Mutating a nanobody against a MerR family regulator

The target was a MerR family transcriptional regulator from Actinomycetes, possibly a single domain of it: MVDGHMQIGEVAERCGLSLRTIRYYEEVGLVAPSARSQGGFRLYTEADLRRLTVIKRMKPLGLQLEEMRELLELLSREPTELTARERERLRDFQGKADEQCDRLRTRLRTAEEFADTLHDRLSG

The starting binder was a nanobody (VHH) of 123 residues: QLQLQESGPGLVKPSETLSLTCTVSGGSILIKNYSWGWIRQPPGKGLEWIGEIDYSESTLYNPSLENRVTISVDTSKNQFSLKLSSVTAADTAVYYCARISDERAPGTEADVRGQGTLVTVSS

Residues are numbered sequentially along each chain, not by an antibody scheme. Every structure and outcome here came from computational prediction, and none was measured at the bench.

The site was mostly helical. One target helix presented Arg20, Thr21, Arg23 and Tyr24, which were met mainly by the nanobody's CDR2 and CDR3 loops, and CDR2 also reached target Lys59. The binder's framework joined in, with Trp49 against target Tyr24, and Pro63 and Glu66 around target Gln64 and Leu65. Each mutant was made from the best design so far and compared with it.

The first mutation, p.Ser58Ala, changed a CDR2 serine that hydrogen-bonded to target Lys59. The mutant was predicted to have lower affinity, and the starting design stayed. It could not be placed on the target with confidence. Alanine lacks serine's hydroxyl, so losing that hydrogen bond with nothing in return was the likely cost.

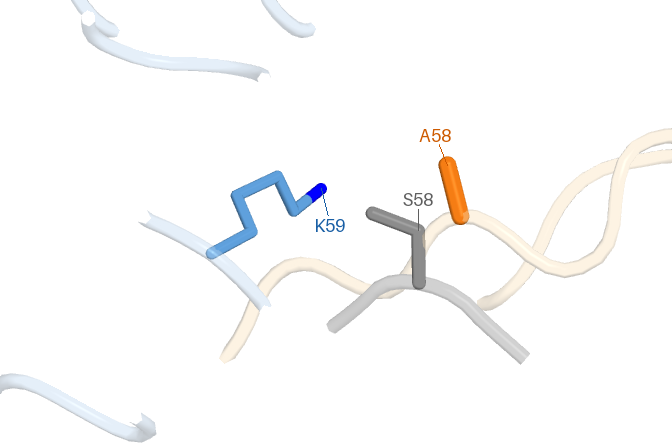
The p.Ser58Ala mutation beside target Lys59, with the old side chain in gray, the new one in orange and the target in blue. Only one of the repeated predictions is pictured each time, with dashes for its possible hydrogen bonds; the description keeps to bonds found in a majority of the models.

In CDR3, p.Ile100Lys replaced an isoleucine that rested against target Arg20. This variant was expected to bind the target worse and was set aside. No reliable binding geometry emerged, but putting a positive lysine beside a positive arginine plausibly traded useful packing for repulsion.

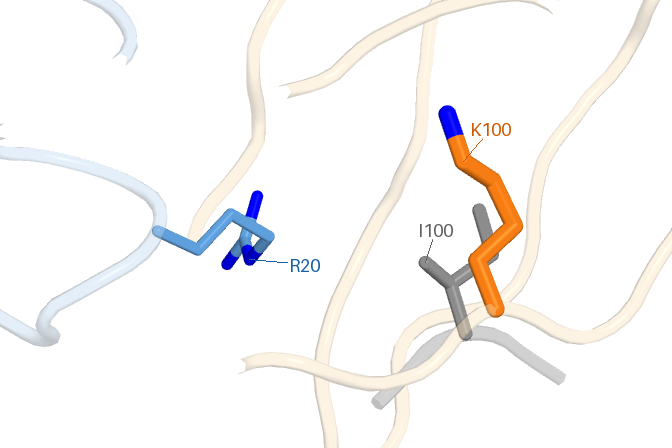
The p.Ile100Lys mutation beside target Arg20.

The mutation p.Glu52Asn altered a CDR2 glutamate that lay against target Arg20 and formed a salt bridge with it. Applied to this binder, it was predicted to be detrimental to binding and was dropped. The modelled pose was uncertain. Asparagine is shorter than glutamate and uncharged, so either reach or charge could have mattered.

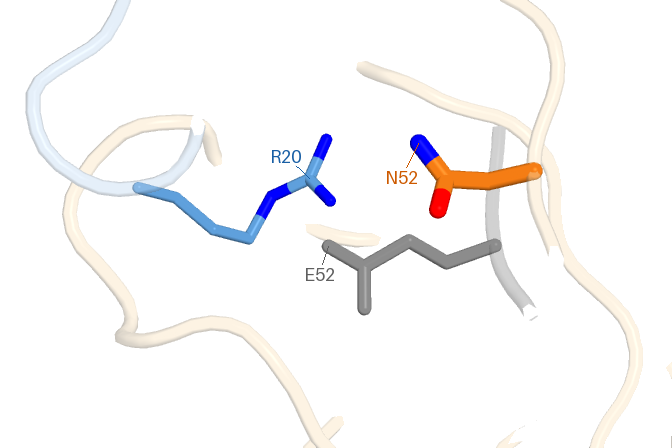
The p.Glu52Asn mutation beside target Arg20.

Next, p.Leu60Phe changed the CDR2 leucine that sat on target Thr21 and Tyr24. The computed outcome was a less stable complex, so leucine stayed. There was no trustworthy pose to inspect, though a rigid aromatic ring may have been too bulky for this spot on the helix.

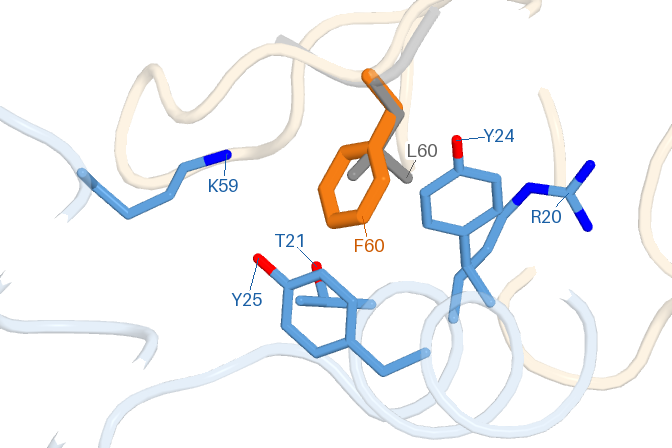
The p.Leu60Phe mutation with target Arg20, Thr21, Tyr24, Tyr25 and Lys59.

With p.Leu60Val, the same contact with target Thr21 and Tyr24 was handed to a smaller side chain. When binding was modelled, the mutation hurt, and it was not kept. Again the binder's placement was unsure. Valine is a carbon shorter than leucine and perhaps could not reach the same surface.

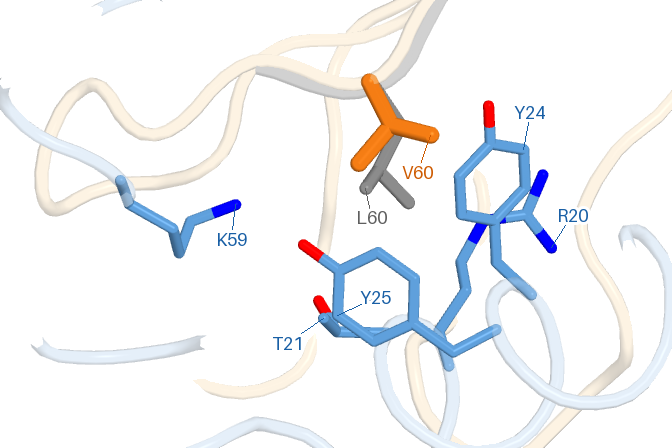
The p.Leu60Val mutant laid onto the earlier design's pose, with target Arg20, Thr21, Tyr24, Tyr25 and Lys59.

Consider p.Glu52Gln, which swapped the glutamate bridging to target Arg20 for a neutral residue of nearly the same size. It hurt predicted binding, leaving the starting design in place. No convincing complex was found. Since preserving length did not preserve the result, the missing negative charge was the simplest explanation for both mutants at this position.

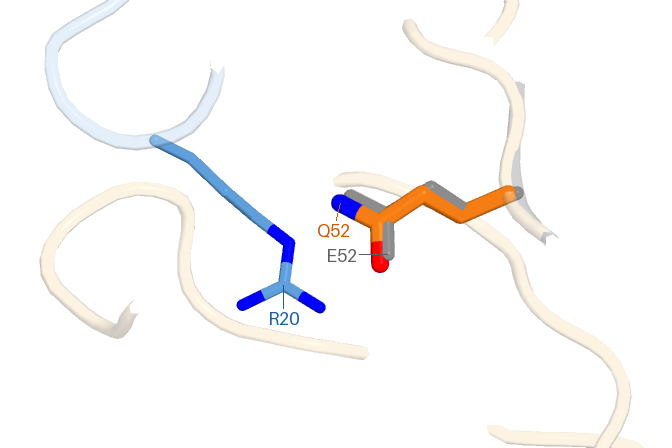
The p.Glu52Gln mutant laid onto the earlier design's pose, with target Arg20.

The mutation p.Ser58Trp put a large aromatic residue in place of the serine that hydrogen-bonded to target Lys59. The mutant was predicted to have much higher affinity and became the best design so far. Trp58 nestled against target Leu17, Thr21, Tyr25, Lys56 and Lys59. Its broad ring probably covered a surface that serine had left open. Lysines can suit such a patch, because their charged tips sit on long hydrocarbon stems.

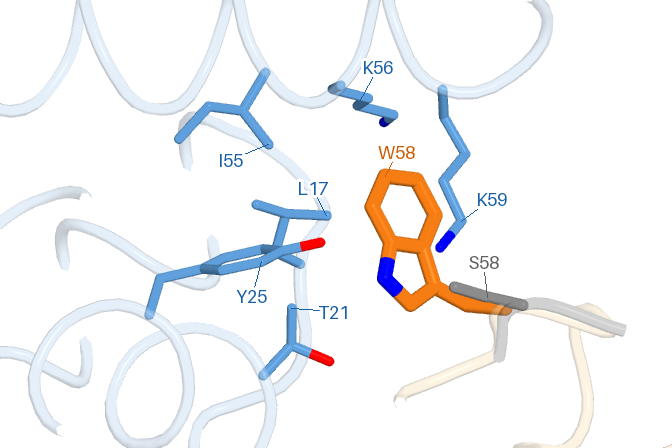
The p.Ser58Trp mutation with target Leu17, Thr21, Tyr25, Ile55, Lys56 and Lys59.

On that background, p.Gly107Ile added a side chain at a CDR3 position with no consistent target contact. This variant was expected to bind the target better, and it was carried forward with Trp58. Ile107 only grazed target Arg20 and Glu27, while backbone hydrogen bonds from binder Glu103 to target Arg23 and from binder Ala105 to target Arg20 disappeared. These contacts did not readily explain the gain, although the loop may have settled differently.

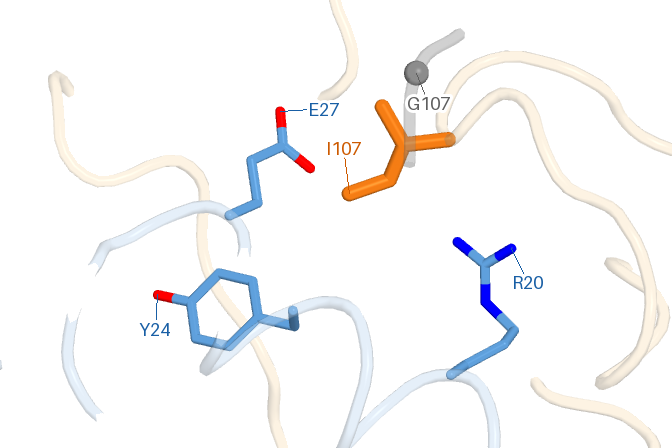
The p.Gly107Ile mutation with target Arg20, Tyr24 and Glu27.

Back in CDR2, p.Leu60Tyr replaced the leucine that still lay on target Thr21 and Tyr24. In this binder, it was predicted to be highly detrimental and was discarded. The mutant had no dependable pose. As with phenylalanine, the ring may have crowded the helix, and tyrosine also brought a hydroxyl that would need a partner if buried.

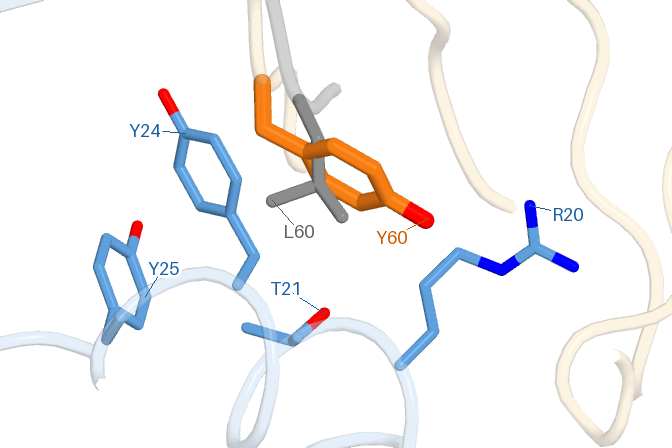
The p.Leu60Tyr mutation with target Arg20, Thr21, Tyr24 and Tyr25.

The mutation p.Asp102Trp changed a CDR3 aspartate that touched target Ser18 and Leu19, hydrogen-bonded to the backbone of Leu19 and Arg20, and made a backbone hydrogen bond to Arg23. The modelled outcome was a greatly destabilized complex, so aspartate stayed. The new contacts could not be read with confidence. Target Leu19 and Arg20 begin a helix, where exposed backbone NH groups welcome a small, negative acceptor. Tryptophan probably could neither play that capping role nor fit the space.

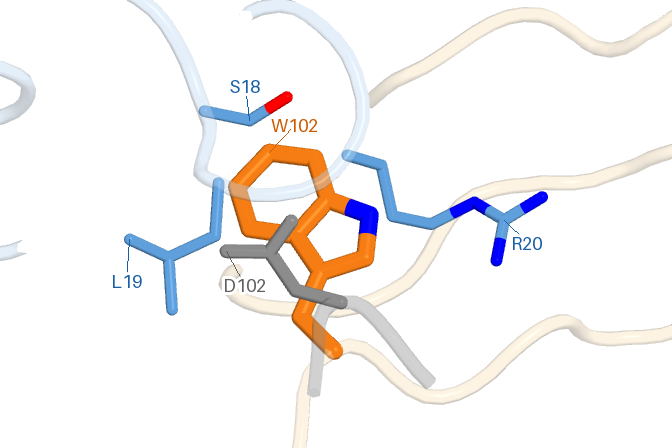
The p.Asp102Trp mutant laid onto the earlier design's pose, with target Ser18, Leu19 and Arg20.

With p.Leu60Met, a flexible, unbranched side chain took over from the leucine on target Thr21 and Tyr24. Evaluated computationally, it hurt binding badly and was not retained. Met60 touched both residues as well as target Arg20, and binder Trp58 gained a hydrogen bond to target Tyr25. However, binder Glu52 lost its packing against Arg20, and binder Thr59 lost a backbone hydrogen bond to target Lys59. Methionine may have made its own contacts at its neighbours' expense.

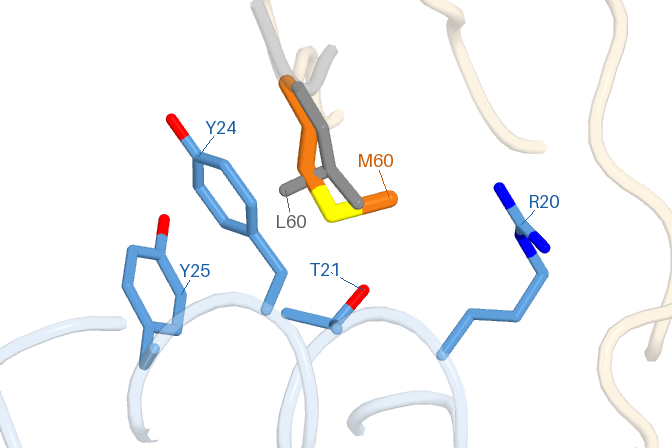
The p.Leu60Met mutation with target Arg20, Thr21, Tyr24 and Tyr25.

Now take p.Ile107Trp, which enlarged the CDR3 residue that brushed target Arg20 and Glu27. It helped predicted binding, and the best design so far now carried Trp58 and Trp107. The new tryptophan lay against target Arg20, Tyr24 and Glu27 and hydrogen-bonded to Glu27. An indole likely suited this helix face because it offers a flat surface to arginine and tyrosine, along with an NH group for glutamate.

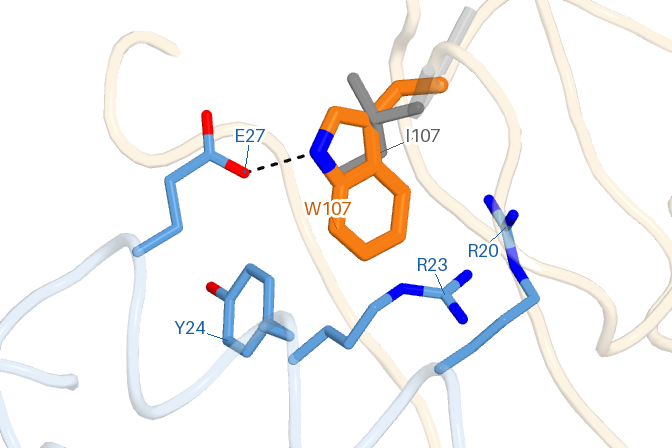
The p.Ile107Trp mutation with target Arg20, Arg23, Tyr24 and Glu27.

Nearby, p.Ala105Ser added a hydroxyl to a CDR3 alanine in light contact with target Arg20 and Arg23. The mutant was predicted to have about the same affinity, so alanine was retained. Ser105 made no persistent contact with the target, suggesting that neither small side chain contributed much here.

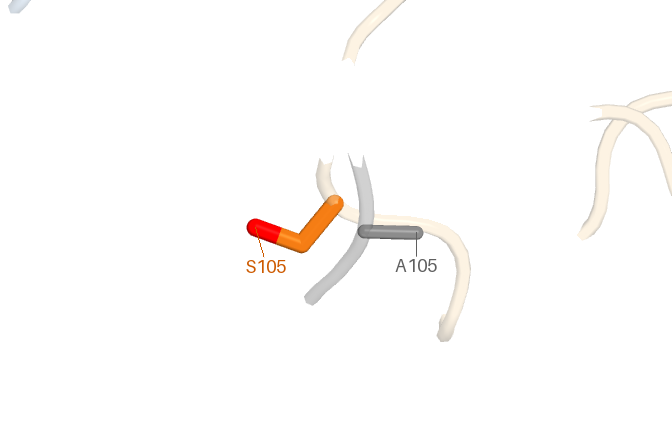
The p.Ala105Ser mutation, with no target residue close enough to draw.

The mutation p.Pro106Ser changed a CDR3 proline that had rested on target Arg23 and Tyr24 in the starting design but by now had no regular contact. This variant was expected to bind the target better, and Ser106 joined the two tryptophans. It formed a backbone hydrogen bond to target Arg20, while binder Glu52 stopped packing against that arginine but kept its salt bridge. Removing proline's ring may have freed the backbone to adopt a more suitable shape.

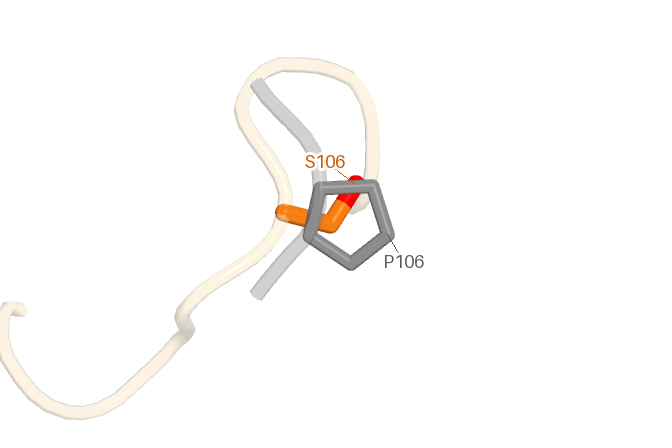
The p.Pro106Ser mutation, with no target residue close enough to draw.

In CDR2, p.Trp58Gln replaced the tryptophan that now contacted target Leu17, Thr21, Tyr25, Ile55, Lys56 and Lys59 and hydrogen-bonded to Tyr25. Applied to this design, it was predicted to be severely detrimental, and Trp58 stayed. Gln58 managed only a glancing contact with target Lys59. Glutamine can form hydrogen bonds too, so the result pointed to the ring's broad packing as the main contribution.

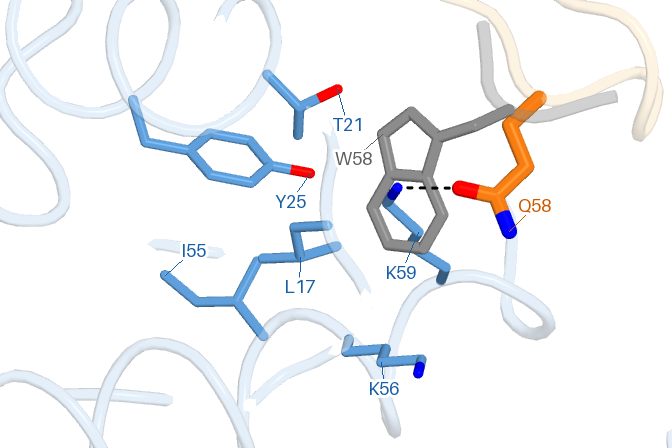
The p.Trp58Gln mutation with target Leu17, Thr21, Tyr25, Ile55, Lys56 and Lys59.

With p.Leu60Lys, a charged residue replaced the leucine against target Thr21 and Tyr24. The computed outcome was a far less stable complex, and the mutation was dropped. No well-defined pose emerged. Lysine lacks leucine's branched shape, and its charge was probably unwelcome so near target Arg20.

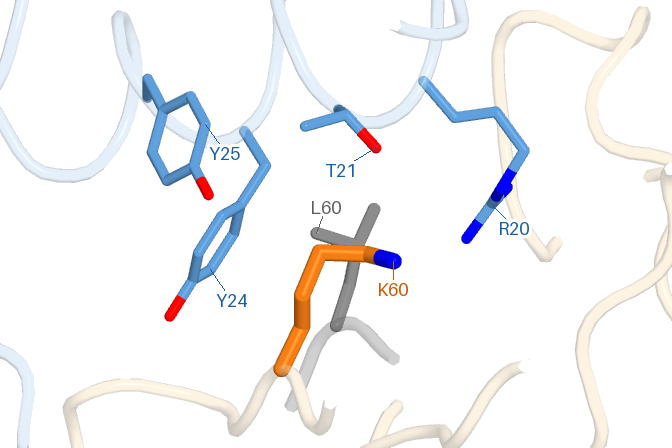
The p.Leu60Lys mutation with target Arg20, Thr21, Tyr24 and Tyr25.

The mutation p.Asp102Val put a small hydrophobic residue in place of the aspartate that touched target Ser18 and Leu19 and hydrogen-bonded to Leu19, Arg20 and Arg23. When binding was modelled, it suffered greatly, so Asp102 remained. Val102 still touched Ser18 and made a backbone-to-backbone hydrogen bond with Arg20, but the aspartate's other bonds were gone. Target Arg20 also lost its packing with binder Ile100 and its backbone hydrogen bond from binder Arg104. With both a small and a large replacement faring poorly, loss of the helix-capping carboxylate was the likely common cause.

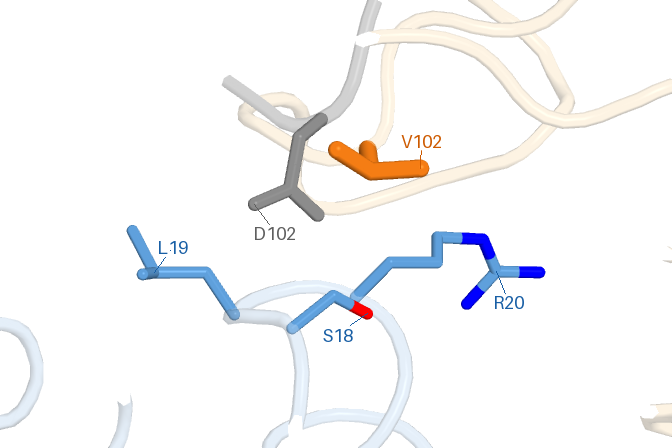
The p.Asp102Val mutation with target Ser18, Leu19 and Arg20.

The best design overall was p.Ser58Trp/p.Pro106Ser/p.Gly107Trp, which ranked far above the start and had a confidently predicted interface: QLQLQESGPGLVKPSETLSLTCTVSGGSILIKNYSWGWIRQPPGKGLEWIGEIDYSEWTLYNPSLENRVTISVDTSKNQFSLKLSSVTAADTAVYYCARISDERASWTEADVRGQGTLVTVSS

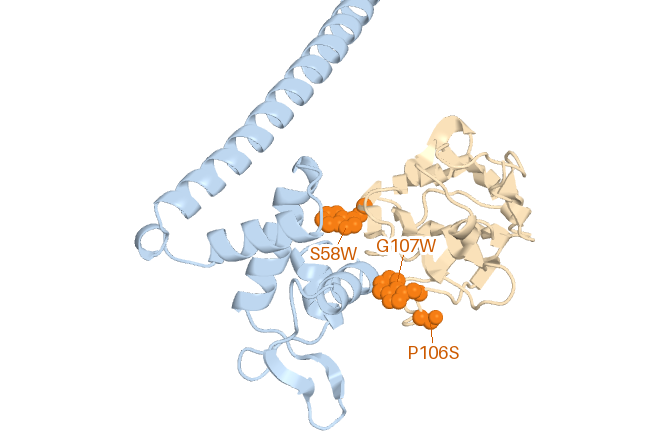
The whole final complex, with the target in pale blue, the binder in pale orange and the side chains that differ from the start as orange spheres.

Against this target, the predictions favored tryptophan at two binder positions. Trp58 brought the largest gain, spanning the patch formed by target Leu17, Thr21, Tyr25, Ile55, Lys56 and Lys59. Trp107 covered target Arg20, Tyr24 and Glu27. Next to it, serine was preferred to proline at position 106, possibly for its backbone freedom, while position 105 accepted alanine or serine about equally.

They also favored two acidic binder residues: Glu52 for a salt bridge to target Arg20, and Asp102 for the backbone at the start of that arginine's helix. Branched hydrophobic residues completed the core, with Ile100 against target Arg20 and Leu60 against target Thr21 and Tyr24. The framework contacts persisted, but their importance went untested.

The changes to avoid, by these predictions, were removing either acid, placing lysine near target Arg20, and using a smaller side chain at binder position 58. So was replacing Leu60, where smaller, aromatic, unbranched and charged alternatives all fared worse than leucine.